# Fitting an antibody to the surface of HU

On the DNA-binding protein HU from Nostoc sp., a helix bearing exposed glutamates ends in a short loop, near strands that offer both acidic and basic side chains. This is the surface covered by our binder, an antibody Fv with a heavy chain (HC) and a light chain (LC).

Target sequence: MNKGELVDAVAEKASVTKKQADAVLTAALETIIEAVSSGDKVTLVGFGSFESRERKAREGRNPKTNEKMEIPATRVPAFSAGKLFREKVAPPKA

Starting binder: VH: QVQLVQSGAEVKKPGASVKVSCKASGYTFTKDNMHWVRQAPGQGLEWIGYIFPKNGKAYYNQKFKNRVTMTRDTSTSTAYMELSRLRSEDTAVYYCARFGLIRENGILVMDIWGQGTTLTVSS VL: DIQMTQSPSSLSASVGDRVTITCKASQSLQLLTRNYLNWYQQKPGKAPKLLIYAASILYSGVPSRFSGSGSGTDFTLTISPVQAEDFATYYCQQSLVEPFTFGAGTKLELK

The two are predicted to dock like this:
């Protein structure tokens, strides 16, 4: 499922036009990007949360030369799924 | 009214350190990141880095790696930038700027700037 | 790092003129629909003032004679009509990728 297919499904489910659904979805994504990039955490109760996480400097290898190199410390966006979301995806217990 | 007030002019010798302060008022200091930008005489603007006042974590332009430290004091709503091992090329005006969220659209901008702190590094 | 190339470096204008300043980024500043390009005005001895953010949105309190346009890598600041108080230096700046970087500036001078 790509973004266009998601927009179509959202428009039908929410009884709005595809244009309206696309605008709202895009604004939500942009808002999450802005918040996380400024160090804030976006929590959607029952779904999950978005935040930035630090990664320490570490040793890696140049993919072209296979020589050792330092990978500098960085920040990455991360999603943490909420409990109910994880449970719905998980296989049933025996 | 939102305001950033910086410490006064500094004259330093090469090899010394300087610590510039930026006192915030009129907004919640811990909600918005604080950026630092400098401008050498007759030159353009150069971004130094920023600090998250809420947790004190700072991120720097690699050009200044190991020479710059940004800190803050949340009890006085004051951000600090310290630059060490000063060189004549560090002669500049140093600005703090709030990286604040525009309420109407959620976009982050450097909307409020301090008045600048002039640093002169000479032997 | 993203290089910001600003042109011209200076120009002369009379009050009432239309002025166009360009800014080119070494890579796209667009993420989804948003362009992370800002314009500042700076007068001698003063801090920069934000004019335009997100390429085209006018900051609160900025006169409507200022406008921004463009997307991706190519951006334009337009001042029309130029007023006496508009003689200053103008900077573009990208805020997509650290380190944030500025153009070298455009000095607008009275003819």
């Amino acid at each position: 499922m790509n973004k266009g297919e998601l927009v179509d499904a959202v428009a039908e489910k929410a009884s709005v036009t595809k244009k309206q659904a696309d605008a709202v979805l895009t604004a939500a994504l942009e808002t999450i990007i802005e918040a996380v990039s400024s160090g804030d955490k976006v929590t959607l109760v029952g779904f999950g949360s978005f935040e930035s996480r630090e990664r320490k400097a570490r040793e890696g290898r140049n993919p072209k030369t296979n020589e050792k190199m330092e990978i500098p410390a960085t920040r990455v966006p991360a999603f943490s799924a909420g409990k109910l979301f994880r449970e719905k995806v998980a296989p049933p217990k025996a | 009214q939102v305001q950033l007030v910086q410490s006064g002019a500094e004259v330093k010798k090469p090899g010394a350190s300087v610590k510039v302060s930026c006192k915030a008022s009129g907004y919640t200091f811990t909600k918005d990141n604080m950026h630092w930008v400098r401008q050498a005489p007759g030159q353009g603007l150069e971004w130094i880095g920023y600090i998250f006042p809420k947790n004190g974590k700072a991120y720097y332009n690699q050009k200044f790696k190991n020479r710059v430290t940004m800190t803050r004091d949340t009890s006085t709503s004051t951000a600090y930038m310290e630059l060490s091992r000063l060189r004549s090329e560090d002669t500049a005006v140093y600005y703090c700027a709030r990286f604040g969220l525009i309420r109407e659209n959620g976009i982050l901008v450097m909307d409020i700037w301090g008045q600048g702190t002039t640093l002169t590094v000479s032997s | 790092d993203i290089q910001m190339t600003q042109s011209p470096s200076s120009l002369s204008a009379s009050v009432g003129d239309r002025v166009t300043i360009t800014c080119k980024a070494s890579q796209s500043l667009q993420l989804l629909t948003r362009n992370y390009l800002n314009w500042y005005q700076q007068k001698p001895g003063k801090a920069p003032k934000l004019l335009i953010y997100a390429a085209s949105i006018l900051y609160s309190g900025v006169p409507s004679r200022f406008s921004g346009s463009g997307s991706g890598t190519d951006f334009t600041l337009t001042i029309s009509p130029v007023q006496a108080e508009d003689f200053a230096t103008y900077y573009c700046q990208q805020s997509l990728v650290e380190p944030f970087t500025f153009g070298a500036g455009t000095k607008l001078e009275l003819k």

Residues are numbered sequentially along each chain, not by an antibody convention. Each step tests a swap against the incumbent, the best design so far. All structures and binding effects are computed estimates, untested by experiment.

## The light chain's CDR-L3 and CDR-L1

What would you expect from LC E98D? A decline in predicted binding. LC Glu98, in CDR-L3, forms a salt bridge with target Arg75. Aspartate keeps the charge but is a carbon shorter, so it may fall short of the arginine. Its position is too uncertain to confirm that.

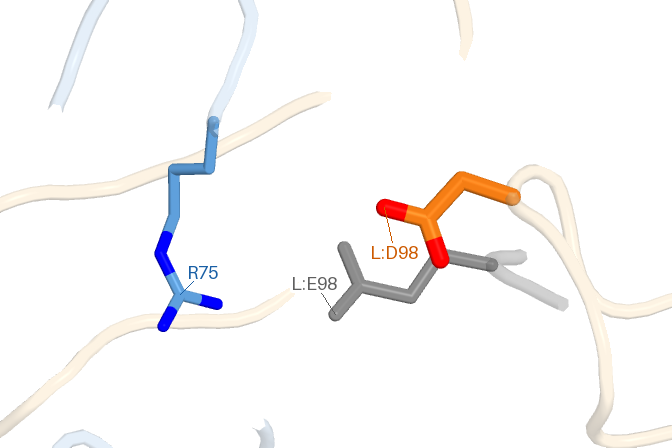
LC E98D near target Arg75, with the old side chain gray, the new one orange and the target blue. Only one of the repeated predictions is pictured each time, with dashes for its possible hydrogen bonds; a bond that most other predictions lack is treated as absent in the text.

How does LC T33N change binding? It sharply erodes predicted binding. LC Thr33, in CDR-L1, rests against target Thr26 and hydrogen-bonds to target Glu30 through both backbone and side chain. Asparagine cannot be placed reliably, but threonine's compact pairing of methyl and hydroxyl plausibly suits this spot better.

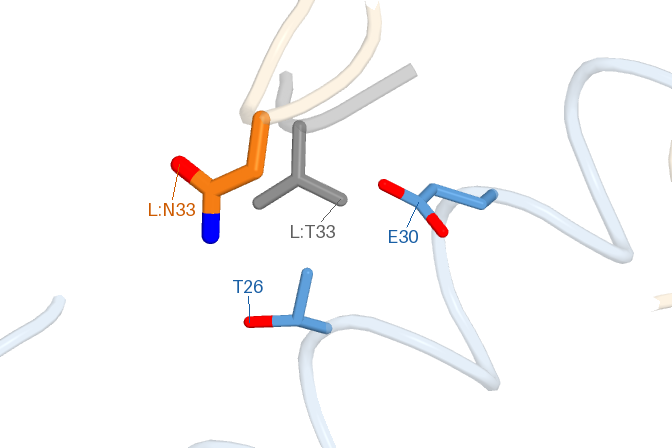
LC T33N beside target Thr26 and Glu30.

Does LC E98A damage the interface? Yes, binding is predicted to suffer. Alanine gives up the salt bridge to target Arg75 and makes no lasting contact. Elsewhere, the heavy chain gains packing against the strands, while hydrogen bonds to target Glu30, Ser38 and Glu54 disappear. Together with the aspartate result, this suggests that both charge and reach matter here.

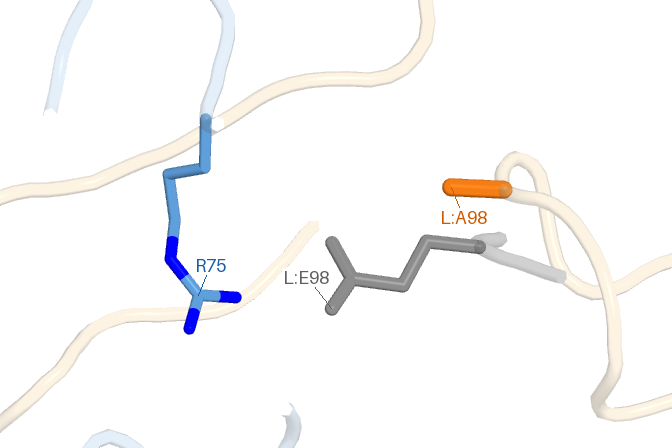
LC E98A with target Arg75.

## The target's Glu54 and Glu34

Does binding survive HC K57N intact? No, it is predicted to weaken. HC Lys57, in CDR-H2, lies against target Glu54 and forms a salt bridge with it. The shorter, neutral asparagine keeps no steady hold on the target, which probably explains the decline.

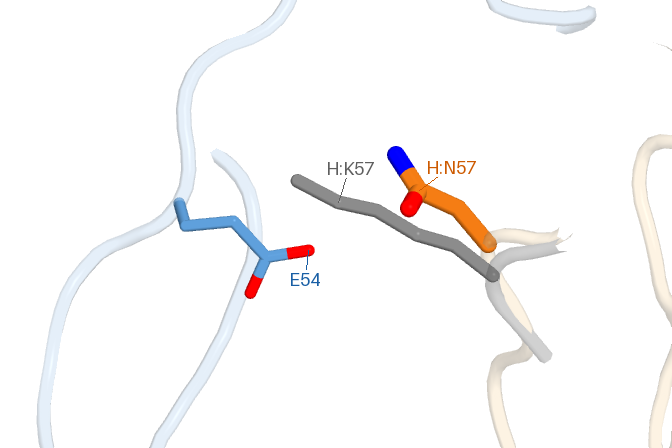
HC K57N beside target Glu54.

What would you anticipate from LC Y36R? A large drop in predicted binding. LC Tyr36, in CDR-L1, both presses against target Glu34 and hydrogen-bonds to it. Arginine offers a complementary charge, yet has no dependable modelled position. Losing the ring and adding a positive charge near LC Arg34 may both hurt.

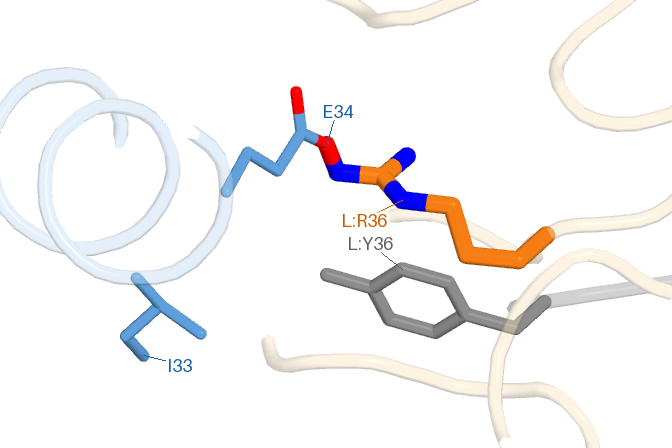
LC Y36R near target Ile33 and Glu34.

## The heavy chain's CDR-H2 and CDR-H3

What does HC F52L do to binding? It boosts predicted binding, and this design becomes the incumbent. HC Phe52, in CDR-H2, sits against target Ser38 and Gly39 where the helix ends, whereas leucine only grazes them. Lighter contact does not itself explain the gain, though a smaller hydrophobic group may fit this turn more easily.

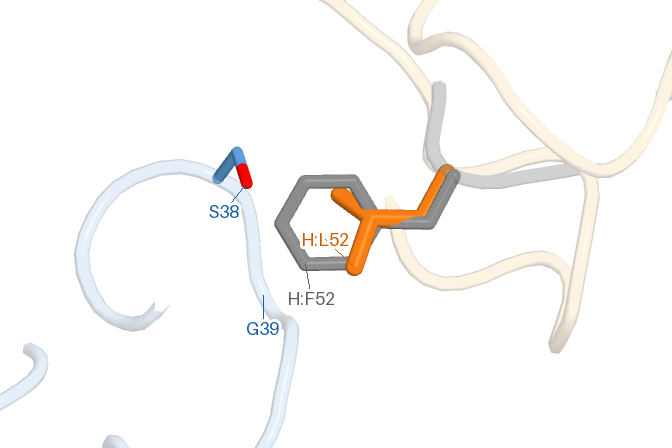
HC F52L next to target Ser38 and Gly39.

Does HC K57Q harm the interface? Yes, predicted binding suffers slightly. Glutamine still reaches target Glu54, but a hydrogen bond replaces the salt bridge. Since asparagine loses the contact altogether, length seems to preserve part of lysine's contribution, with charge supplying the rest.

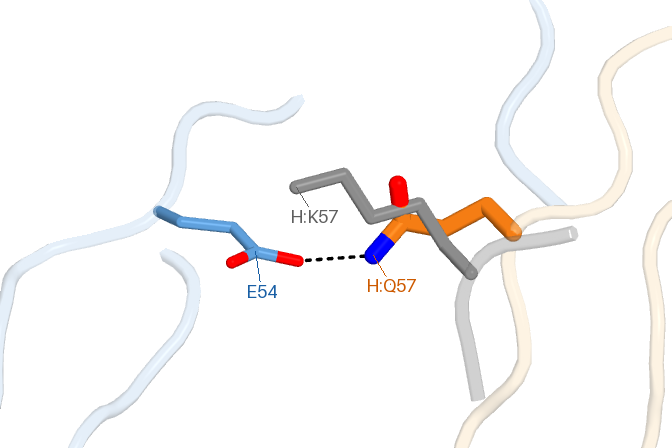
HC K57Q with target Glu54.

Does binding come through HC G106P intact? Yes, the prediction is about the same. HC Gly106, in CDR-H3, just brushes target Glu34, and proline brushes Thr31 too. Nearby changes may cancel out: HC Ile107 gains contact with target Glu34, while LC Arg34 loses its salt bridge to that residue and LC Leu32 leaves target Leu29.

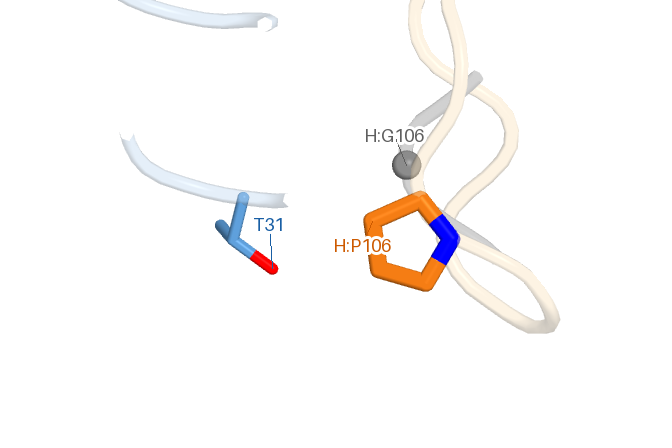
HC G106P near target Thr31.

## Around the end of the target helix

Where would you expect HC L52P to take binding? Downward, by prediction. Proline loses leucine's light touch on target Ser38 and Gly39, and its constrained backbone may distort CDR-H2. Shrinking this side chain apparently helps only up to a point, and leucine stays.

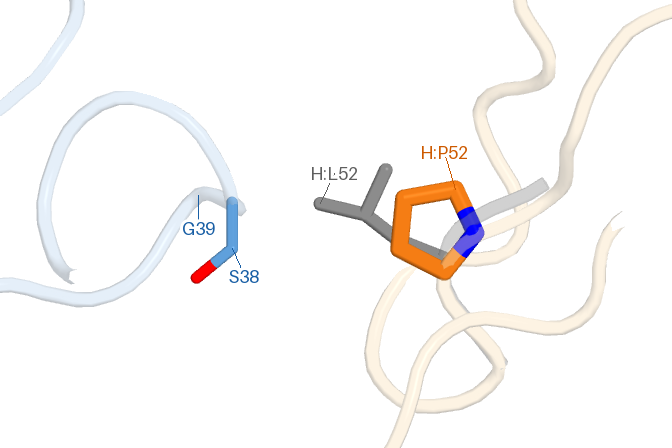
HC L52P beside target Ser38 and Gly39.

How does LC Y36W affect binding? It lowers predicted binding. Tryptophan leans on target Glu34 but lacks the hydrogen bond that tyrosine makes there. With arginine also falling short, the likely requirement is a well-placed hydroxyl on a ring of moderate size.

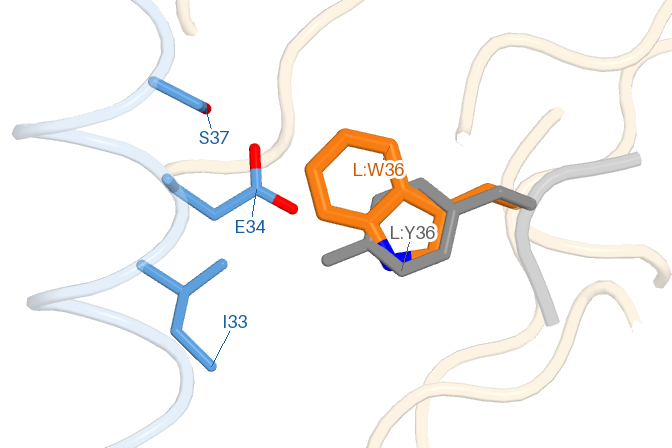
LC Y36W among target Ile33, Glu34 and Ser37.

Is HC N33L bad for the interface? No, it is predicted to benefit binding, and it joins HC F52L in the incumbent. HC Asn33, in CDR-H1, hydrogen-bonds to the backbone of target Ser38, while leucine nestles against that serine instead. HC Leu52 also meets target Arg75, and HC Tyr59 reaches target Ala73 and Thr74. This broader packing may outweigh the loss of LC Glu98's salt bridge and of HC Leu108's packing against target Glu34.

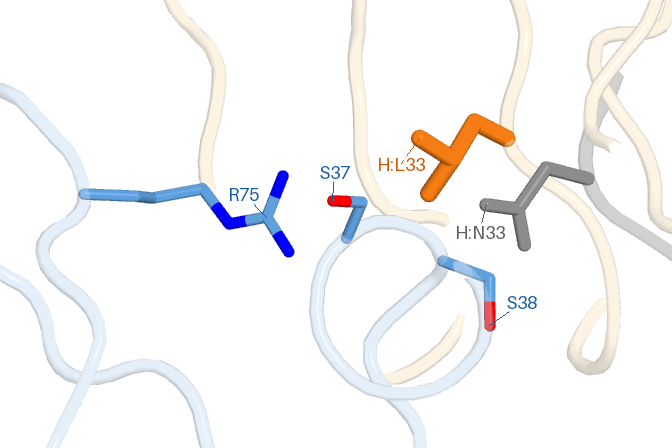
HC N33L with target Ser37, Ser38 and Arg75.

## CDR-H3 and neighbouring CDR-L2

Does binding withstand HC L101I? Yes, it is predicted to hold about level. In the incumbent, HC Leu101 of CDR-H3 lies against target Glu34 and Ser38. Isoleucine, of the same size and similarly hydrophobic, does likewise, so the branching seems to matter little. Leucine is retained.

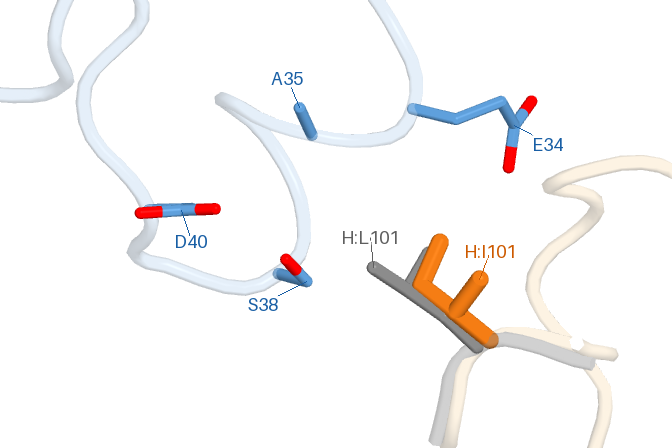
HC L101I near target Glu34, Ala35, Ser38 and Asp40.

What might you expect of HC G106R? Essentially no change in predicted binding. Despite its length and charge, arginine only skims target Thr31 and Glu34, adding little to glycine's faint contact and forming no salt bridge. HC Leu101 loses its hold on the helix, at no clear net cost.

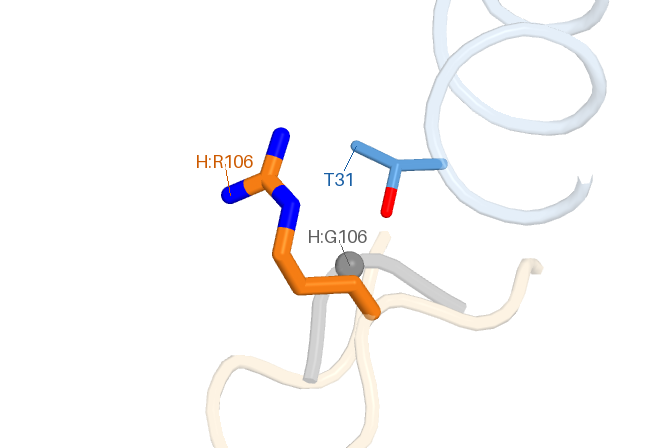
HC G106R beside target Thr31.

What difference does LC I57L make? It leaves predicted binding much as it is. Neither side chain at this CDR-L2 position steadily engages the target, which fits the neutral result, although LC Arg34 loses its backbone hydrogen bond to target Glu30. The incumbent stands.

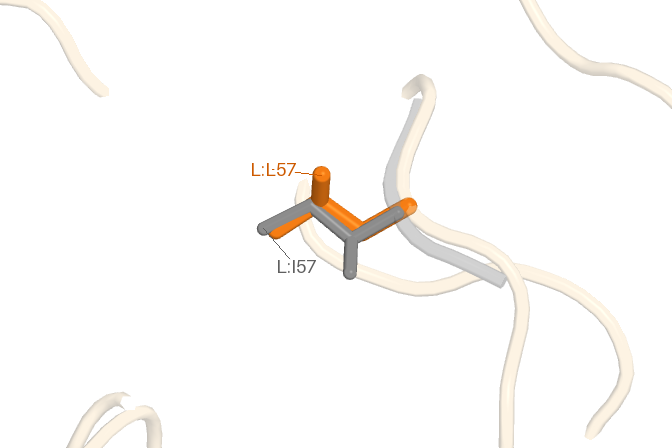
LC I57L, with no target residue close enough to be drawn.

Does HC L101N hurt the interface? Yes, binding is expected to suffer. Asparagine drops leucine's contacts with target Glu34 and Ser38. HC Tyr59 also lets go of target Glu54, and HC Leu108 loses its backbone hydrogen bond to target Glu34, though HC Ile107 gains one. Because isoleucine is tolerated, hydrophobic bulk here may help support the loop.

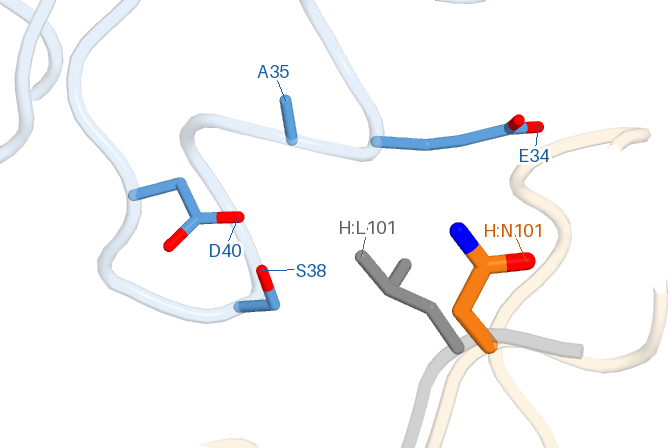
HC L101N with target Glu34, Ala35, Ser38 and Asp40.

Does binding survive HC G106Y? Yes, and it improves slightly in the prediction, making this the incumbent. Where glycine scarcely meets target Glu34, tyrosine spreads across Thr31, Glu34 and Ala35, and HC Ile107 also settles against that glutamate. The flat ring seems to cover the helix better than proline or arginine does. The loss of HC Leu101's contacts and of LC Arg34's backbone hydrogen bond to target Glu30 may limit the gain.

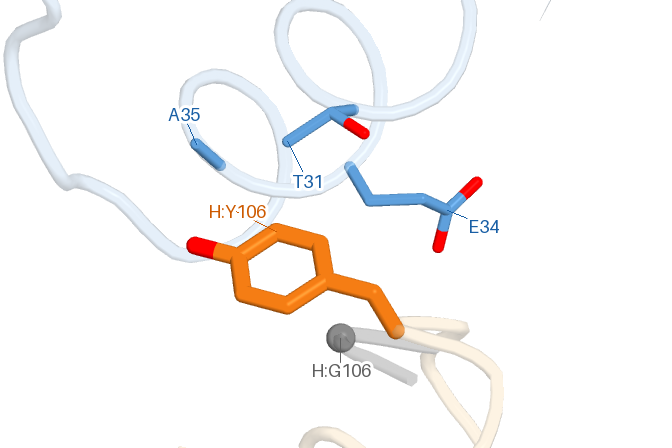
HC G106Y beside target Thr31, Glu34 and Ala35.

## The whole interface

The best design carries HC F52L + HC N33L + HC G106Y, with the light chain unchanged. Its predicted binding is far better than that of the start, and confidence in its modelled interface is moderate.

Final binder: VH: QVQLVQSGAEVKKPGASVKVSCKASGYTFTKDLMHWVRQAPGQGLEWIGYILPKNGKAYYNQKFKNRVTMTRDTSTSTAYMELSRLRSEDTAVYYCARFGLIRENYILVMDIWGQGTTLTVSS VL: DIQMTQSPSSLSASVGDRVTITCKASQSLQLLTRNYLNWYQQKPGKAPKLLIYAASILYSGVPSRFSGSGSGTDFTLTISPVQAEDFATYYCQQSLVEPFTFGAGTKLELK

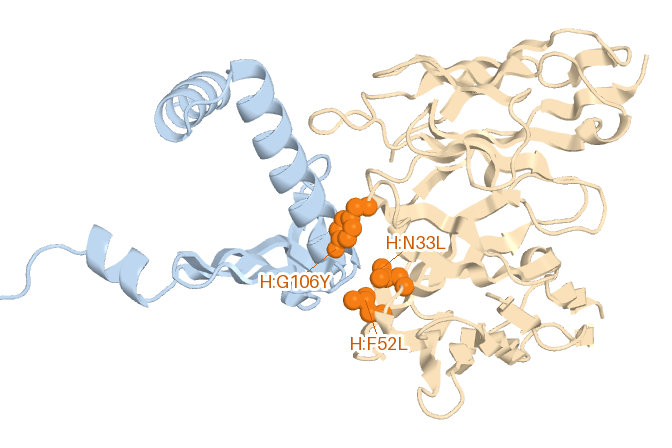
The final complex, with the target pale blue, the binder pale orange and the side chains that differ from the start as orange spheres.

What does HU want from a binder? The predictions favor well-fitted polar partners for its glutamates: LC Thr33 for target Glu30, LC Tyr36 for target Glu34, and the long, positive HC Lys57 for target Glu54. In the final model, LC Arg34 pairs with both helix glutamates, while HC Tyr50 and HC Tyr59 engage the strands around target Arg75.

Along the helix, they favor medium-sized hydrophobic side chains at HC positions 33, 52 and 101 and, more mildly, tyrosine at HC position 106. Glutamate is preferred at LC position 98 in the starting design, although its salt bridge is absent from the final model.

They argue against shortening or neutralizing HC Lys57, trading away the hydroxyl-bearing LC Thr33 or LC Tyr36, and placing proline at HC position 52 or asparagine at HC position 101. Simply adding positive charge near the acidic helix brings no predicted gain either, which suggests that shape and reach count as much as charge.